Target, a type II toxin-antitoxin system RelE/ParE family toxin from Pseudomonadota: MTDANPYKLRIPDELASFIRKLHPRIKKHVRYAFETILEDPYSGKALKDELEGLRTFRIKRYRVIYRINKKCSELEIVALGPRKNIYEDTFRIISK

Starting nanobody, numbered sequentially along the chain: EVQLVESGGGLVQAGGSLRLSCVASGIDVKYHKMAWYRQPPGNERDWVATIFVFWEQYADSVKGRFTVSRDNAKNTLYLQMNSLEPEDTATYYCWDKADQIWGQGTLVTVSS

Predicted complex (target, then binder):
């Protein structure tokens, strides 16, 4: 029996394929990140300005960018990648 | 209505193979954390295998013999069971953690 409304992941297929091909050590951290944000969606840091409405979760040098959909109890994974590129890459994704 | 329905159980000789299916309806289970459990006659329900996105985990007793997988187009979870032993006899259950639901179970009997 559960007393919570568990969140569900939504991942674009292309992103899931990318994650599958990552080095095993990095994939292990990504798995941890997904499990963590599912248990606590607000554990990532809220983003501002052009990325408002998104959150970021840190995995060493990588970031997981996601959106919380409270109405559907879903976590939409938007982007994943190295810190140095991720915020510009995310902006390009959501600006299409 | 949301439900999980297992199938593919039956009677098989030791050393044989079976493939169990768990079809989800009323919900989309793509990338969900899902698991197979089994309950041997007169015993407690034991964990068998888990799949989350594409990450697979197995109980030591089934490693190398069982494979969990899913077909997202068919909204179906599978358990391929090879090199079956009489100790694998149990009712097998599918579980979806994200939606907190269980299937009805499918009976597997492995004869010696």
């Amino acid at each position: 029996m559960t007393d919570a409304n568990p969140y569900k992941l939504r991942i674009p297929d292309e992103l899931a394929s990318f994650i599958r091909k990552l080095h095993p050590r990095i994939k292990k951290h990504v798995r941890y990140a997904f499990e963590t944000i599912l248990e606590d969606p607000y554990s990532g840091k809220a983003l501002k300005d052009e990325l408002e409405g998104l959150r970021t979760f840190r995995i060493k040098r990588y970031r997981v960018i996601y959106r919380i959909n409270k109405k559907c109890s879903e976590l939409e994974i938007v982007a994943l990648g190295p810190r140095k590129n991720i915020y510009e890459d995310t902006f390009r994704i959501i600006s299409k | 209505e949301v439900q999980l329905v297992e199938s593919g159980g039956g009677l098989v000789q030791a050393g044989g193979s079976l493939r169990l299916s768990c079809v989800a309806s009323g919900i989309d289970v793509k990338y969900h954390k899902m698991a197979w459990y089994r309950q041997p006659p007169g015993n407690e329900r034991d964990w068998v295998a888990t799949i989350f996105v594409f990450w697979e985990q197995y109980a030591d007793s089934v490693k190398g013999r069982f494979t969990v997988s899913r077909d997202n187009a068919k909204n179906t979870l599978y358990l391929q069971m090879n090199s079956l032993e009489p100790e694998d006899t149990a009712t097998y259950y599918c579980w979806d953690k994200a939606d907190q639901i269980w299937g009805q179970g499918t009976l597997v009997t492995v004869s010696s």

All structures and binding effects described here come from computation rather than measurement.

## Step 1: positions 28 and 98

The binder mutations are Asp28 to Ser in CDR1 and Ala98 to Val in CDR3. Asp28 grazes target Arg10, and Ala98 brushes target Pro6, Tyr7 and Lys8. Where both mutations are made, predicted affinity drops sharply. No reliable complex emerges, perhaps because branched valine crowds the target. The starting design remains the parent sequence, since only improvements are carried forward.

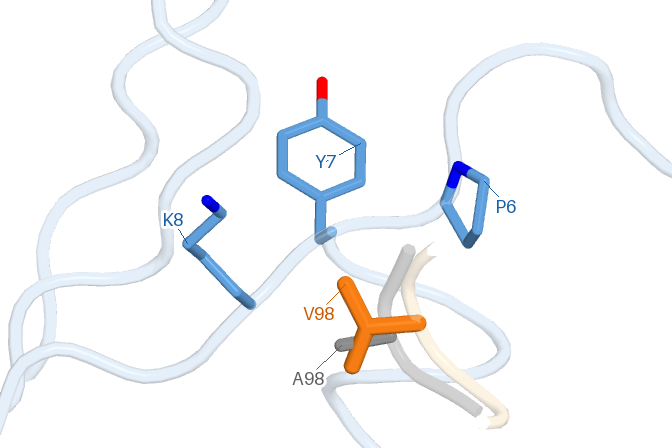
Ala98 to Val, with the old side chain gray, the new one orange, and target Pro6, Tyr7 and Lys8 blue. The close-ups each come from a single predicted structure, whose polar contacts are dashed; the description keeps to bonds found in a majority of the models.

## Step 2: positions 31 and 33

This step changes Tyr31 to Phe and Lys33 to Asp in CDR1. Tyr31 rests against target Ile11 and Ala16 and hydrogen-bonds to Asp13; Lys33 forms a salt bridge with target Glu35, near the like-charged Arg31. With the parent sequence as the baseline, the pair greatly lowers computed affinity. The binder's placement becomes uncertain. Repulsion between Asp33 and target Glu35 is plausible, though neither mutation is tested alone.

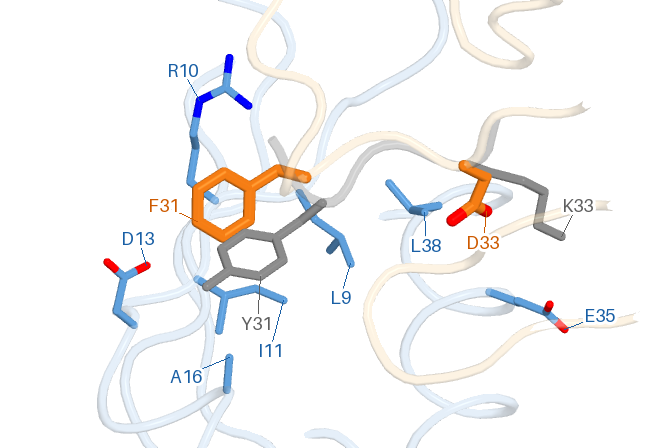
Tyr31 to Phe and Lys33 to Asp, overlaid on the parent pose, with target Ile11, Asp13, Ala16 and Glu35.

## Step 3: positions 54 and 97

Phe54 to Ile in CDR2 accompanies Lys97 to Arg in CDR3. Phe54 contacts target Ile19, Arg20 and Lys27, while Lys97 pairs with target Glu39. Together they are predicted to render the binder more potent, and both enter the parent sequence.

Ile54 retains contact with target Ile19 and Arg20. Arg97 keeps the salt bridge, lies against target Leu38 and hydrogen-bonds to the backbone of Tyr7 and Leu38, while binder Gln57 loses its hold on target Arg31. Arginine's additional hydrogen-bond donors may explain the gain, although Ile54 could contribute.

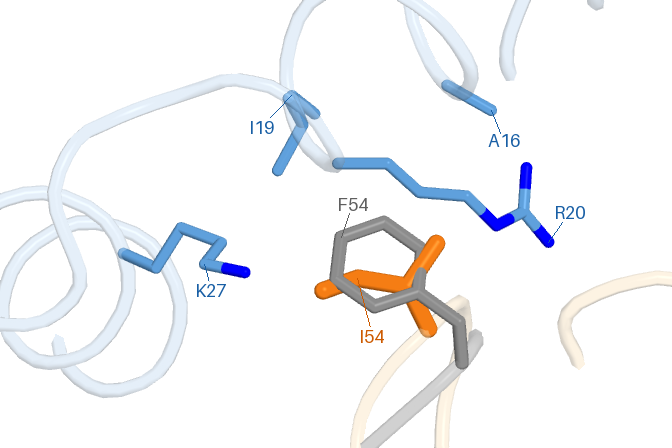
Phe54 to Ile beside target Ala16, Ile19, Arg20 and Lys27.

## Step 4: positions 31 and 54

The mutations are Tyr31 to Asn and Ile54 to Trp. Tyr31 meets target Ile11, Asp13 and Ala16, and Ile54 meets target Ile19 and Arg20. This variant's modelled engagement with the target fades markedly. It has no dependable pose; asparagine may offer too little nonpolar surface, or tryptophan too much bulk.

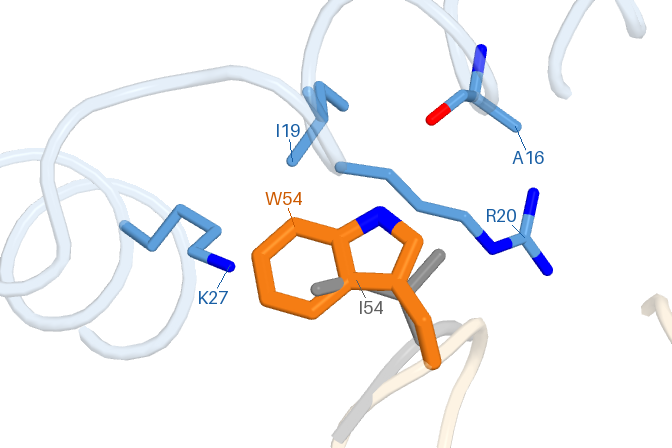
Ile54 to Trp, overlaid on the parent pose, with target Ala16, Ile19, Arg20 and Lys27.

## Step 5: positions 52 and 57

CDR2 receives Phe52 to Thr and Gln57 to Ser. Phe52 nestles among target Leu9, Phe34, Glu35 and Leu38, whereas Gln57 only skims target Arg31 and Glu35. Where these mutations are made, expected affinity plunges. The complex is poorly defined, possibly because threonine cannot cover the largely hydrophobic patch beneath the ring.

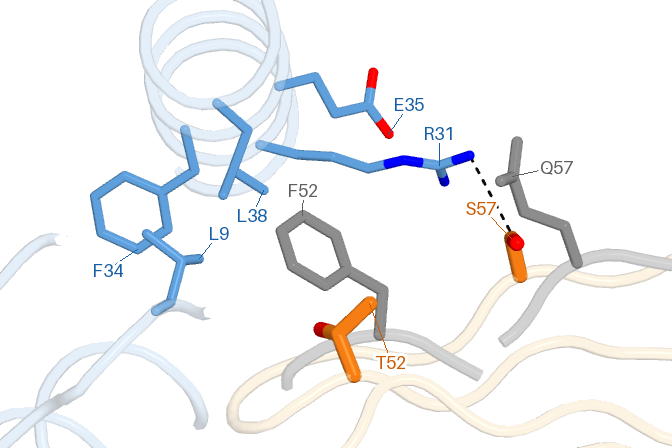
Phe52 to Thr and Gln57 to Ser with target Leu9, Arg31, Phe34, Glu35 and Leu38.

## Step 6: position 55

Trp55 to Glu replaces a CDR2 residue that contacts target Ile19, Lys27, Val30, Arg31 and Phe34 and hydrogen-bonds to the Lys27 backbone. Against the parent sequence, it severely lowers predicted affinity. No convincing pose remains, suggesting that this helical surface needs broad nonpolar contact despite its positive charges.

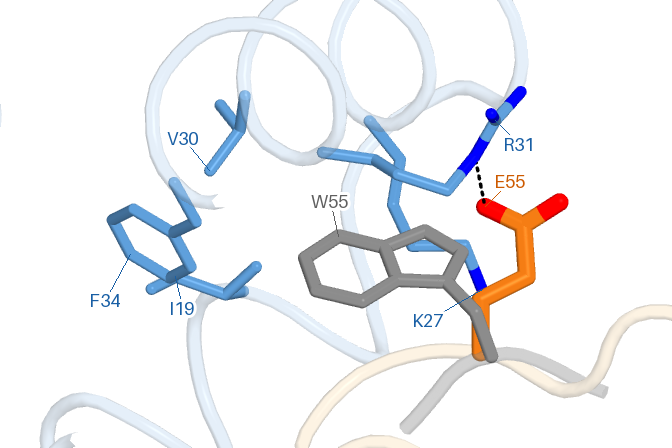
Trp55 to Glu among target Ile19, Lys27, Val30, Arg31 and Phe34.

## Step 7: position 30

Lys30 to Asp changes the CDR1 residue that forms a salt bridge with target Asp13. The mutation is expected to render the binder less potent than the parent sequence. Asp30 only grazes target Leu9 and Arg10; binder Val53 gains contact with target Phe34, and binder Arg97 loses its packing against target Leu38. A negative charge near target Asp13 is probably unfavorable.

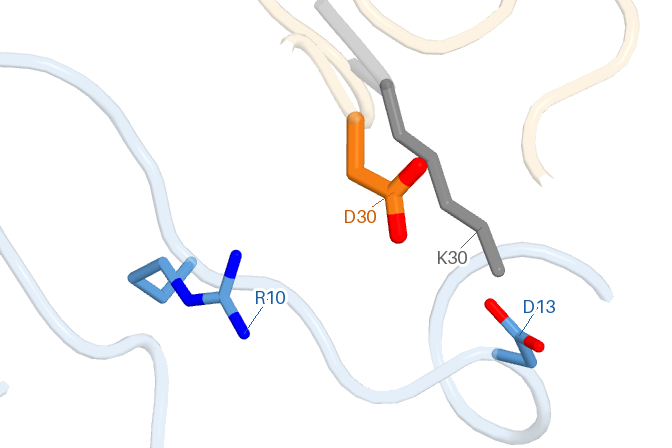
Lys30 to Asp with target Arg10 and Asp13.

## Step 8: positions 32 and 57

His32 to Tyr in CDR1 is paired with Gln57 to Thr. His32 leans on target Lys8, and Gln57 lightly touches target Arg31 and Glu35. The variant's computed engagement remains about steady, and the parent sequence is retained.

Tyr32 still meets target Lys8, suggesting that either ring serves, and Thr57 brushes target Arg31. Binder Lys33, Val53 and Arg97 gain contacts with target Leu38, Phe34 and Asn5, respectively, while binder Gln100 leaves target Pro6.

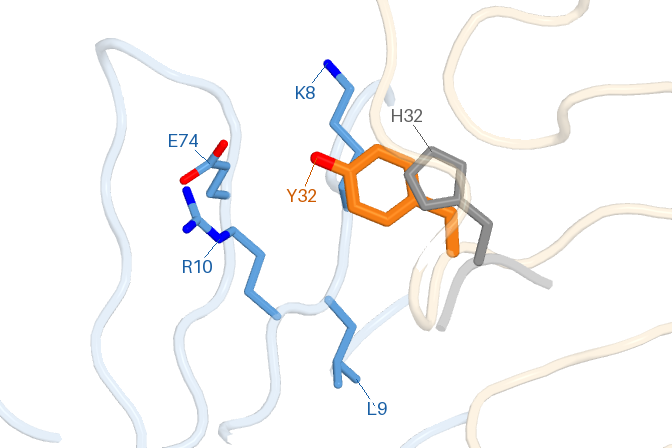
His32 to Tyr beside target Lys8, Leu9, Arg10 and Glu74.

## Step 9: position 97

Arg97 to Trp replaces the binder residue engaging target Glu39, Leu38 and the Tyr7 backbone. Where this mutation is made, predicted affinity falls. Trp97 rests on target Pro6 instead, which apparently cannot compensate for the lost salt bridge and hydrogen bonds.

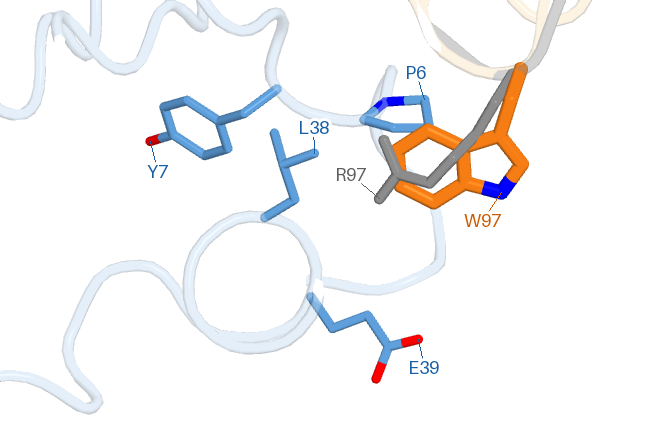
Arg97 to Trp with target Pro6, Tyr7, Leu38 and Glu39.

## Step 10: positions 52 and 55

This step combines Phe52 to Asp and Trp55 to Val. Both rings touch target Phe34, with Phe52 also reaching target Leu9 and Leu38, and Trp55 target Ile19 and Val30. With the parent sequence as the baseline, the pair drastically lowers modelled affinity. The binder cannot be placed reliably, probably because much of its hydrophobic contact surface is gone.

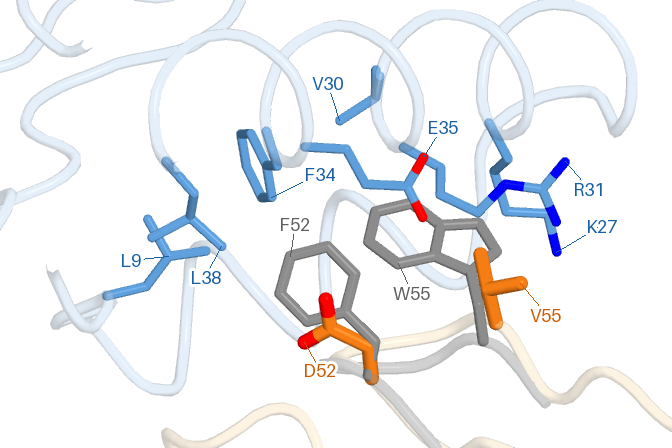
Phe52 to Asp and Trp55 to Val, overlaid on the parent pose, with target Leu9, Val30, Phe34 and Leu38.

## Step 11: positions 54 and 98

Ile54 to Trp is now paired with Ala98 to Met. Ile54 contacts target Ile19 and Arg20, and Ala98 sits against target Lys8. The mutations are predicted to render the binder far less potent than the parent sequence. No clear binding mode results. Both enlarge a side chain, so either site could be crowded.

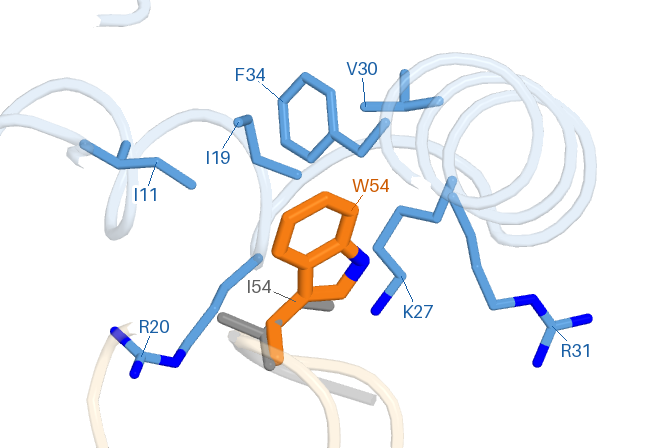
Ile54 to Trp with target Ile19, Arg20, Lys27 and Phe34.

## Step 12: positions 30 and 97

The mutations are Lys30 to Glu and Arg97 to Lys. The old residues form salt bridges with target Asp13 and Glu39, respectively, and Arg97 also bonds to the target backbone. The variant's predicted engagement fades steeply. Its pose is unresolved; repulsion from target Asp13 may compound the loss of arginine's hydrogen bonds.

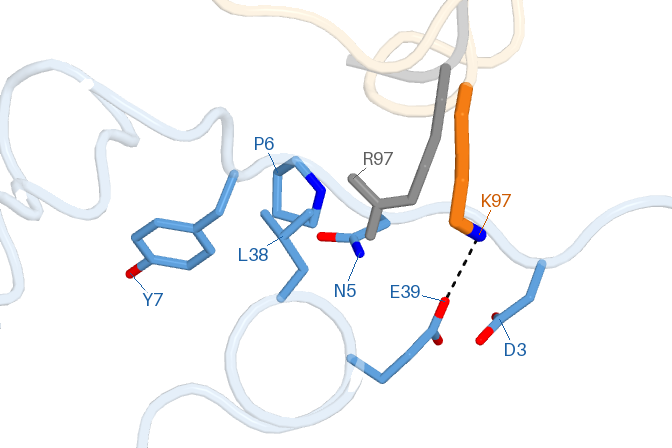
Arg97 to Lys with target Asn5, Tyr7, Leu38 and Glu39.

## Step 13: position 30

Lys30 to Gln puts a neutral amide in place of the charge paired with target Asp13. Where this mutation is made, computed affinity climbs, and Gln30 joins the parent sequence.

Gln30 scarcely reaches target Asp13. Binder Tyr31 leaves target Ile11, Asp13 and Ala16, instead packing against and hydrogen-bonding to target Arg10 and forming a backbone-to-backbone hydrogen bond with Leu9. The salt bridge thus appears dispensable, and the gain may come from CDR1 settling along the target strand.

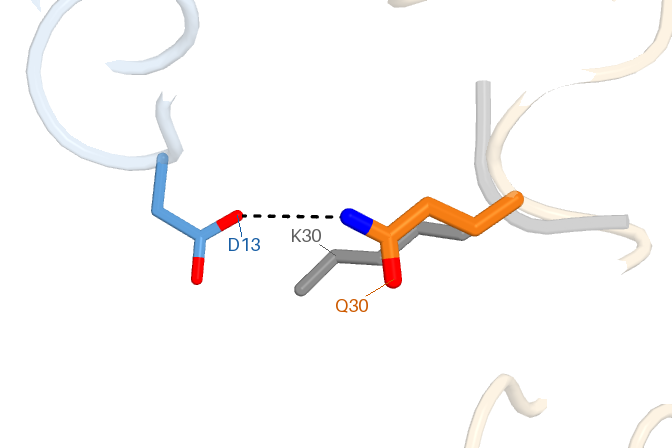
Lys30 to Gln beside target Asp13.

## Step 14: positions 31 and 57

Tyr31 to Ile is combined with Gln57 to Thr. Tyr31 engages target Leu9 and Arg10, while Gln57 skims target Arg31 and Glu35. Relative to the parent sequence, the pair greatly lowers expected affinity. Ile31 touches target Arg10 but makes neither of tyrosine's hydrogen bonds, and Thr57 grazes target Arg31. Looser pairing with the strand may be responsible in this particular combination.

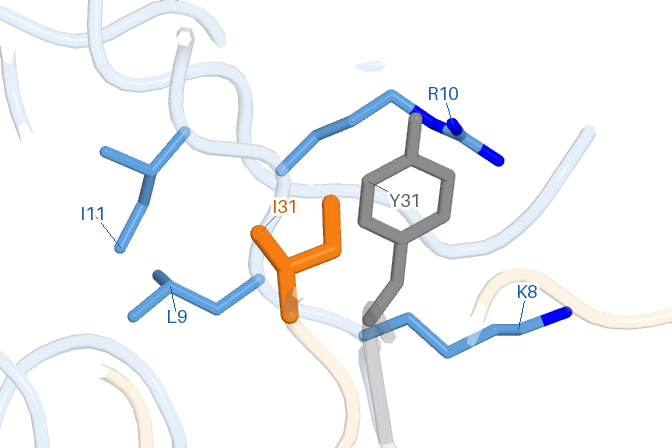
Tyr31 to Ile with target Lys8, Leu9, Arg10 and Ile11.

## Step 15: positions 57 and 98

This step changes Gln57 to Asp and Ala98 to Asp. Gln57 lies at the edge of target Arg31 and Glu35, and Ala98 fits against target Pro6 and Lys8. The pair is modelled to render the binder much less potent.

Binder Asp57 and Asp99 gain salt bridges to target Arg31 and Lys8, respectively, and Asp98 still touches that lysine. However, binder Tyr31 loses its hydrogen bonds, and Lys33 its contact with target Leu38. The new charge pairs seemingly cannot offset a disturbed CDR1.

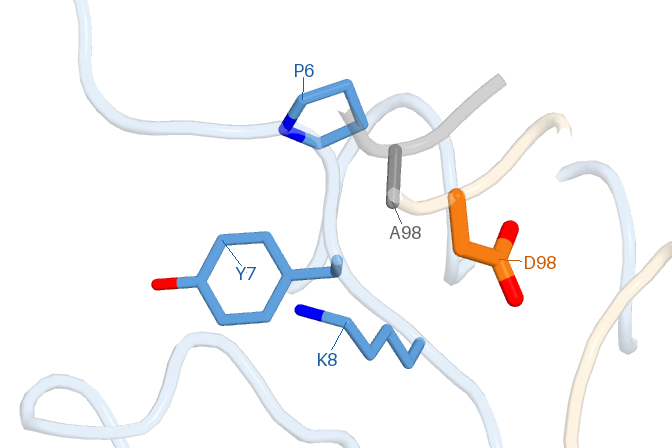
Ala98 to Asp beside target Pro6, Tyr7 and Lys8.

## Step 16: positions 52 and 98

Phe52 to His accompanies Ala98 to Lys. Phe52 covers target Leu9, Phe34, Glu35 and Leu38, and Ala98 abuts target Pro6 and Lys8. The variant's computed engagement fades badly. No trustworthy complex is obtained. Histidine may be too polar for its patch, or lysine too long and positive beside target Lys8.

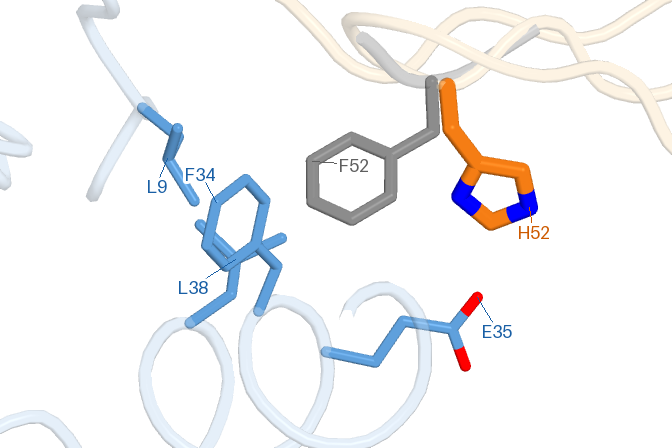
Phe52 to His, overlaid on the parent pose, with target Leu9, Phe34, Glu35 and Leu38.

## Step 17: positions 28 and 31

CDR1 receives Asp28 to Glu and Tyr31 to Ile. Asp28 has no persistent target contact, while Tyr31 engages target Leu9 and Arg10. Where both mutations are made, predicted affinity rises, and both enter the parent sequence.

Glu28 forms a salt bridge with target Arg10. Ile31 lies against target Lys8, Leu9, Arg10 and Glu74 and keeps the backbone bond to Leu9. Because Ile31 fares poorly alongside Thr57 in step 14, context seems decisive: the longer acid may anchor the loop, although retaining Gln57 could also matter.

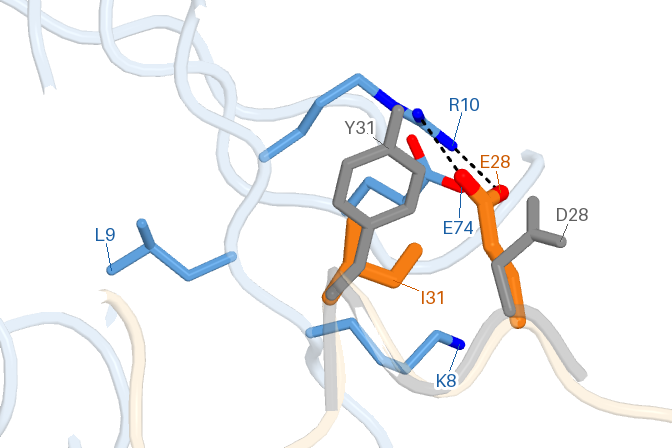
Asp28 to Glu and Tyr31 to Ile with target Lys8, Leu9, Arg10 and Glu74.

## Step 18: position 98

Ala98 to Thr alters the binder residue facing target Pro6 and Lys8. With the parent sequence as the baseline, it sharply lowers modelled affinity. This mutation alone leaves the pose uncertain, suggesting little room for a larger, branched side chain.

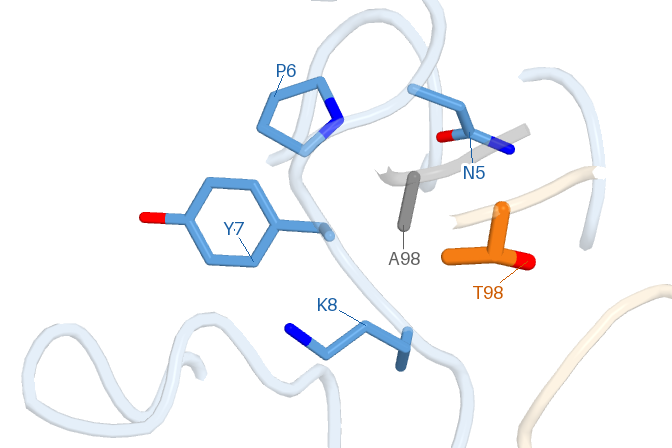
Ala98 to Thr with target Asn5, Pro6, Tyr7 and Lys8.

## Step 19: position 55

Trp55 to Tyr exchanges the ring lying among target Ile19, Lys27, Val30, Arg31 and Phe34. It is predicted to render the binder less potent than the parent sequence. Tyr55 contacts target Lys27, Arg31 and Phe34 and hydrogen-bonds to the backbone of the first two, but misses target Ile19 and Val30. The smaller ring probably fills this site less completely.

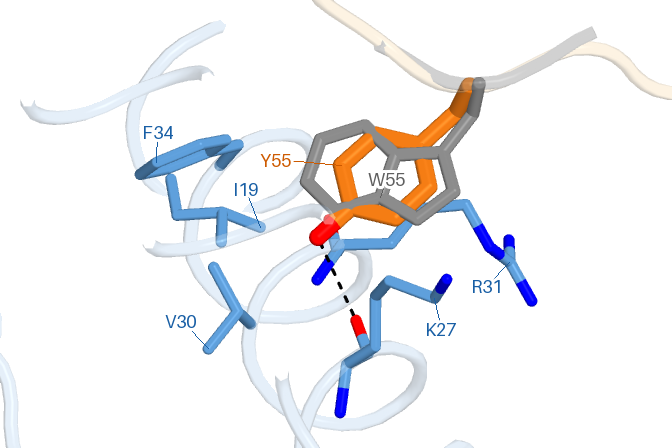
Trp55 to Tyr among target Ile19, Lys27, Val30, Arg31 and Phe34.

## Final design and target preferences

The best design comes from step 17 and is predicted to bind far better than the start. It carries Asp28 to Glu, Lys30 to Gln, Tyr31 to Ile, Phe54 to Ile and Lys97 to Arg.

Final sequence: EVQLVESGGGLVQAGGSLRLSCVASGIEVQIHKMAWYRQPPGNERDWVATIFVIWEQYADSVKGRFTVSRDNAKNTLYLQMNSLEPEDTATYYCWDRADQIWGQGTLVTVSS

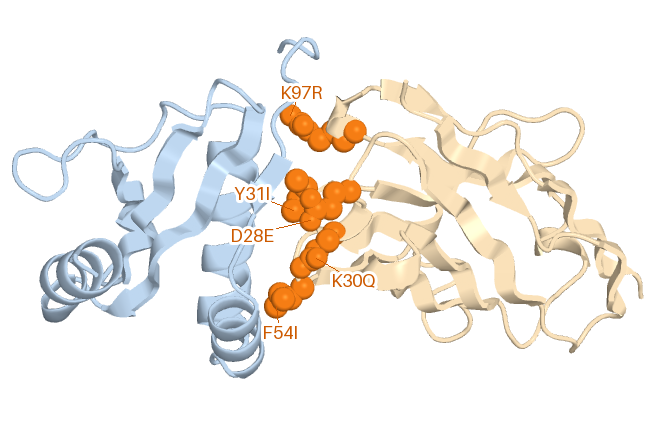
The final complex, with the target pale blue, the binder pale orange and side chains that differ from the start as orange spheres.

The predictions favor a hydrophobic CDR2: Phe52 over target Leu9, Phe34 and Leu38, Val53 against target Ile11 and Phe34, a medium-sized Ile54 beside target Ile19 and Arg20, and a large Trp55 reaching target Ile19 and Val30. In CDR1, they favor neutral Gln30, a ring at position 32 against target Lys8, and Glu28 together with Ile31, which supply a salt bridge to target Arg10 and close packing along its strand. In CDR3, they favor Arg97, which engages target Glu39 and the backbone of Asn5 and Tyr7, followed by a small Ala98.

The predictions disfavor acids at binder position 30, smaller residues at 55, tryptophan at 97 and enlargement of Ala98. Polar residues at 52 and tryptophan at 54 also look best avoided, although that evidence comes only from paired mutations.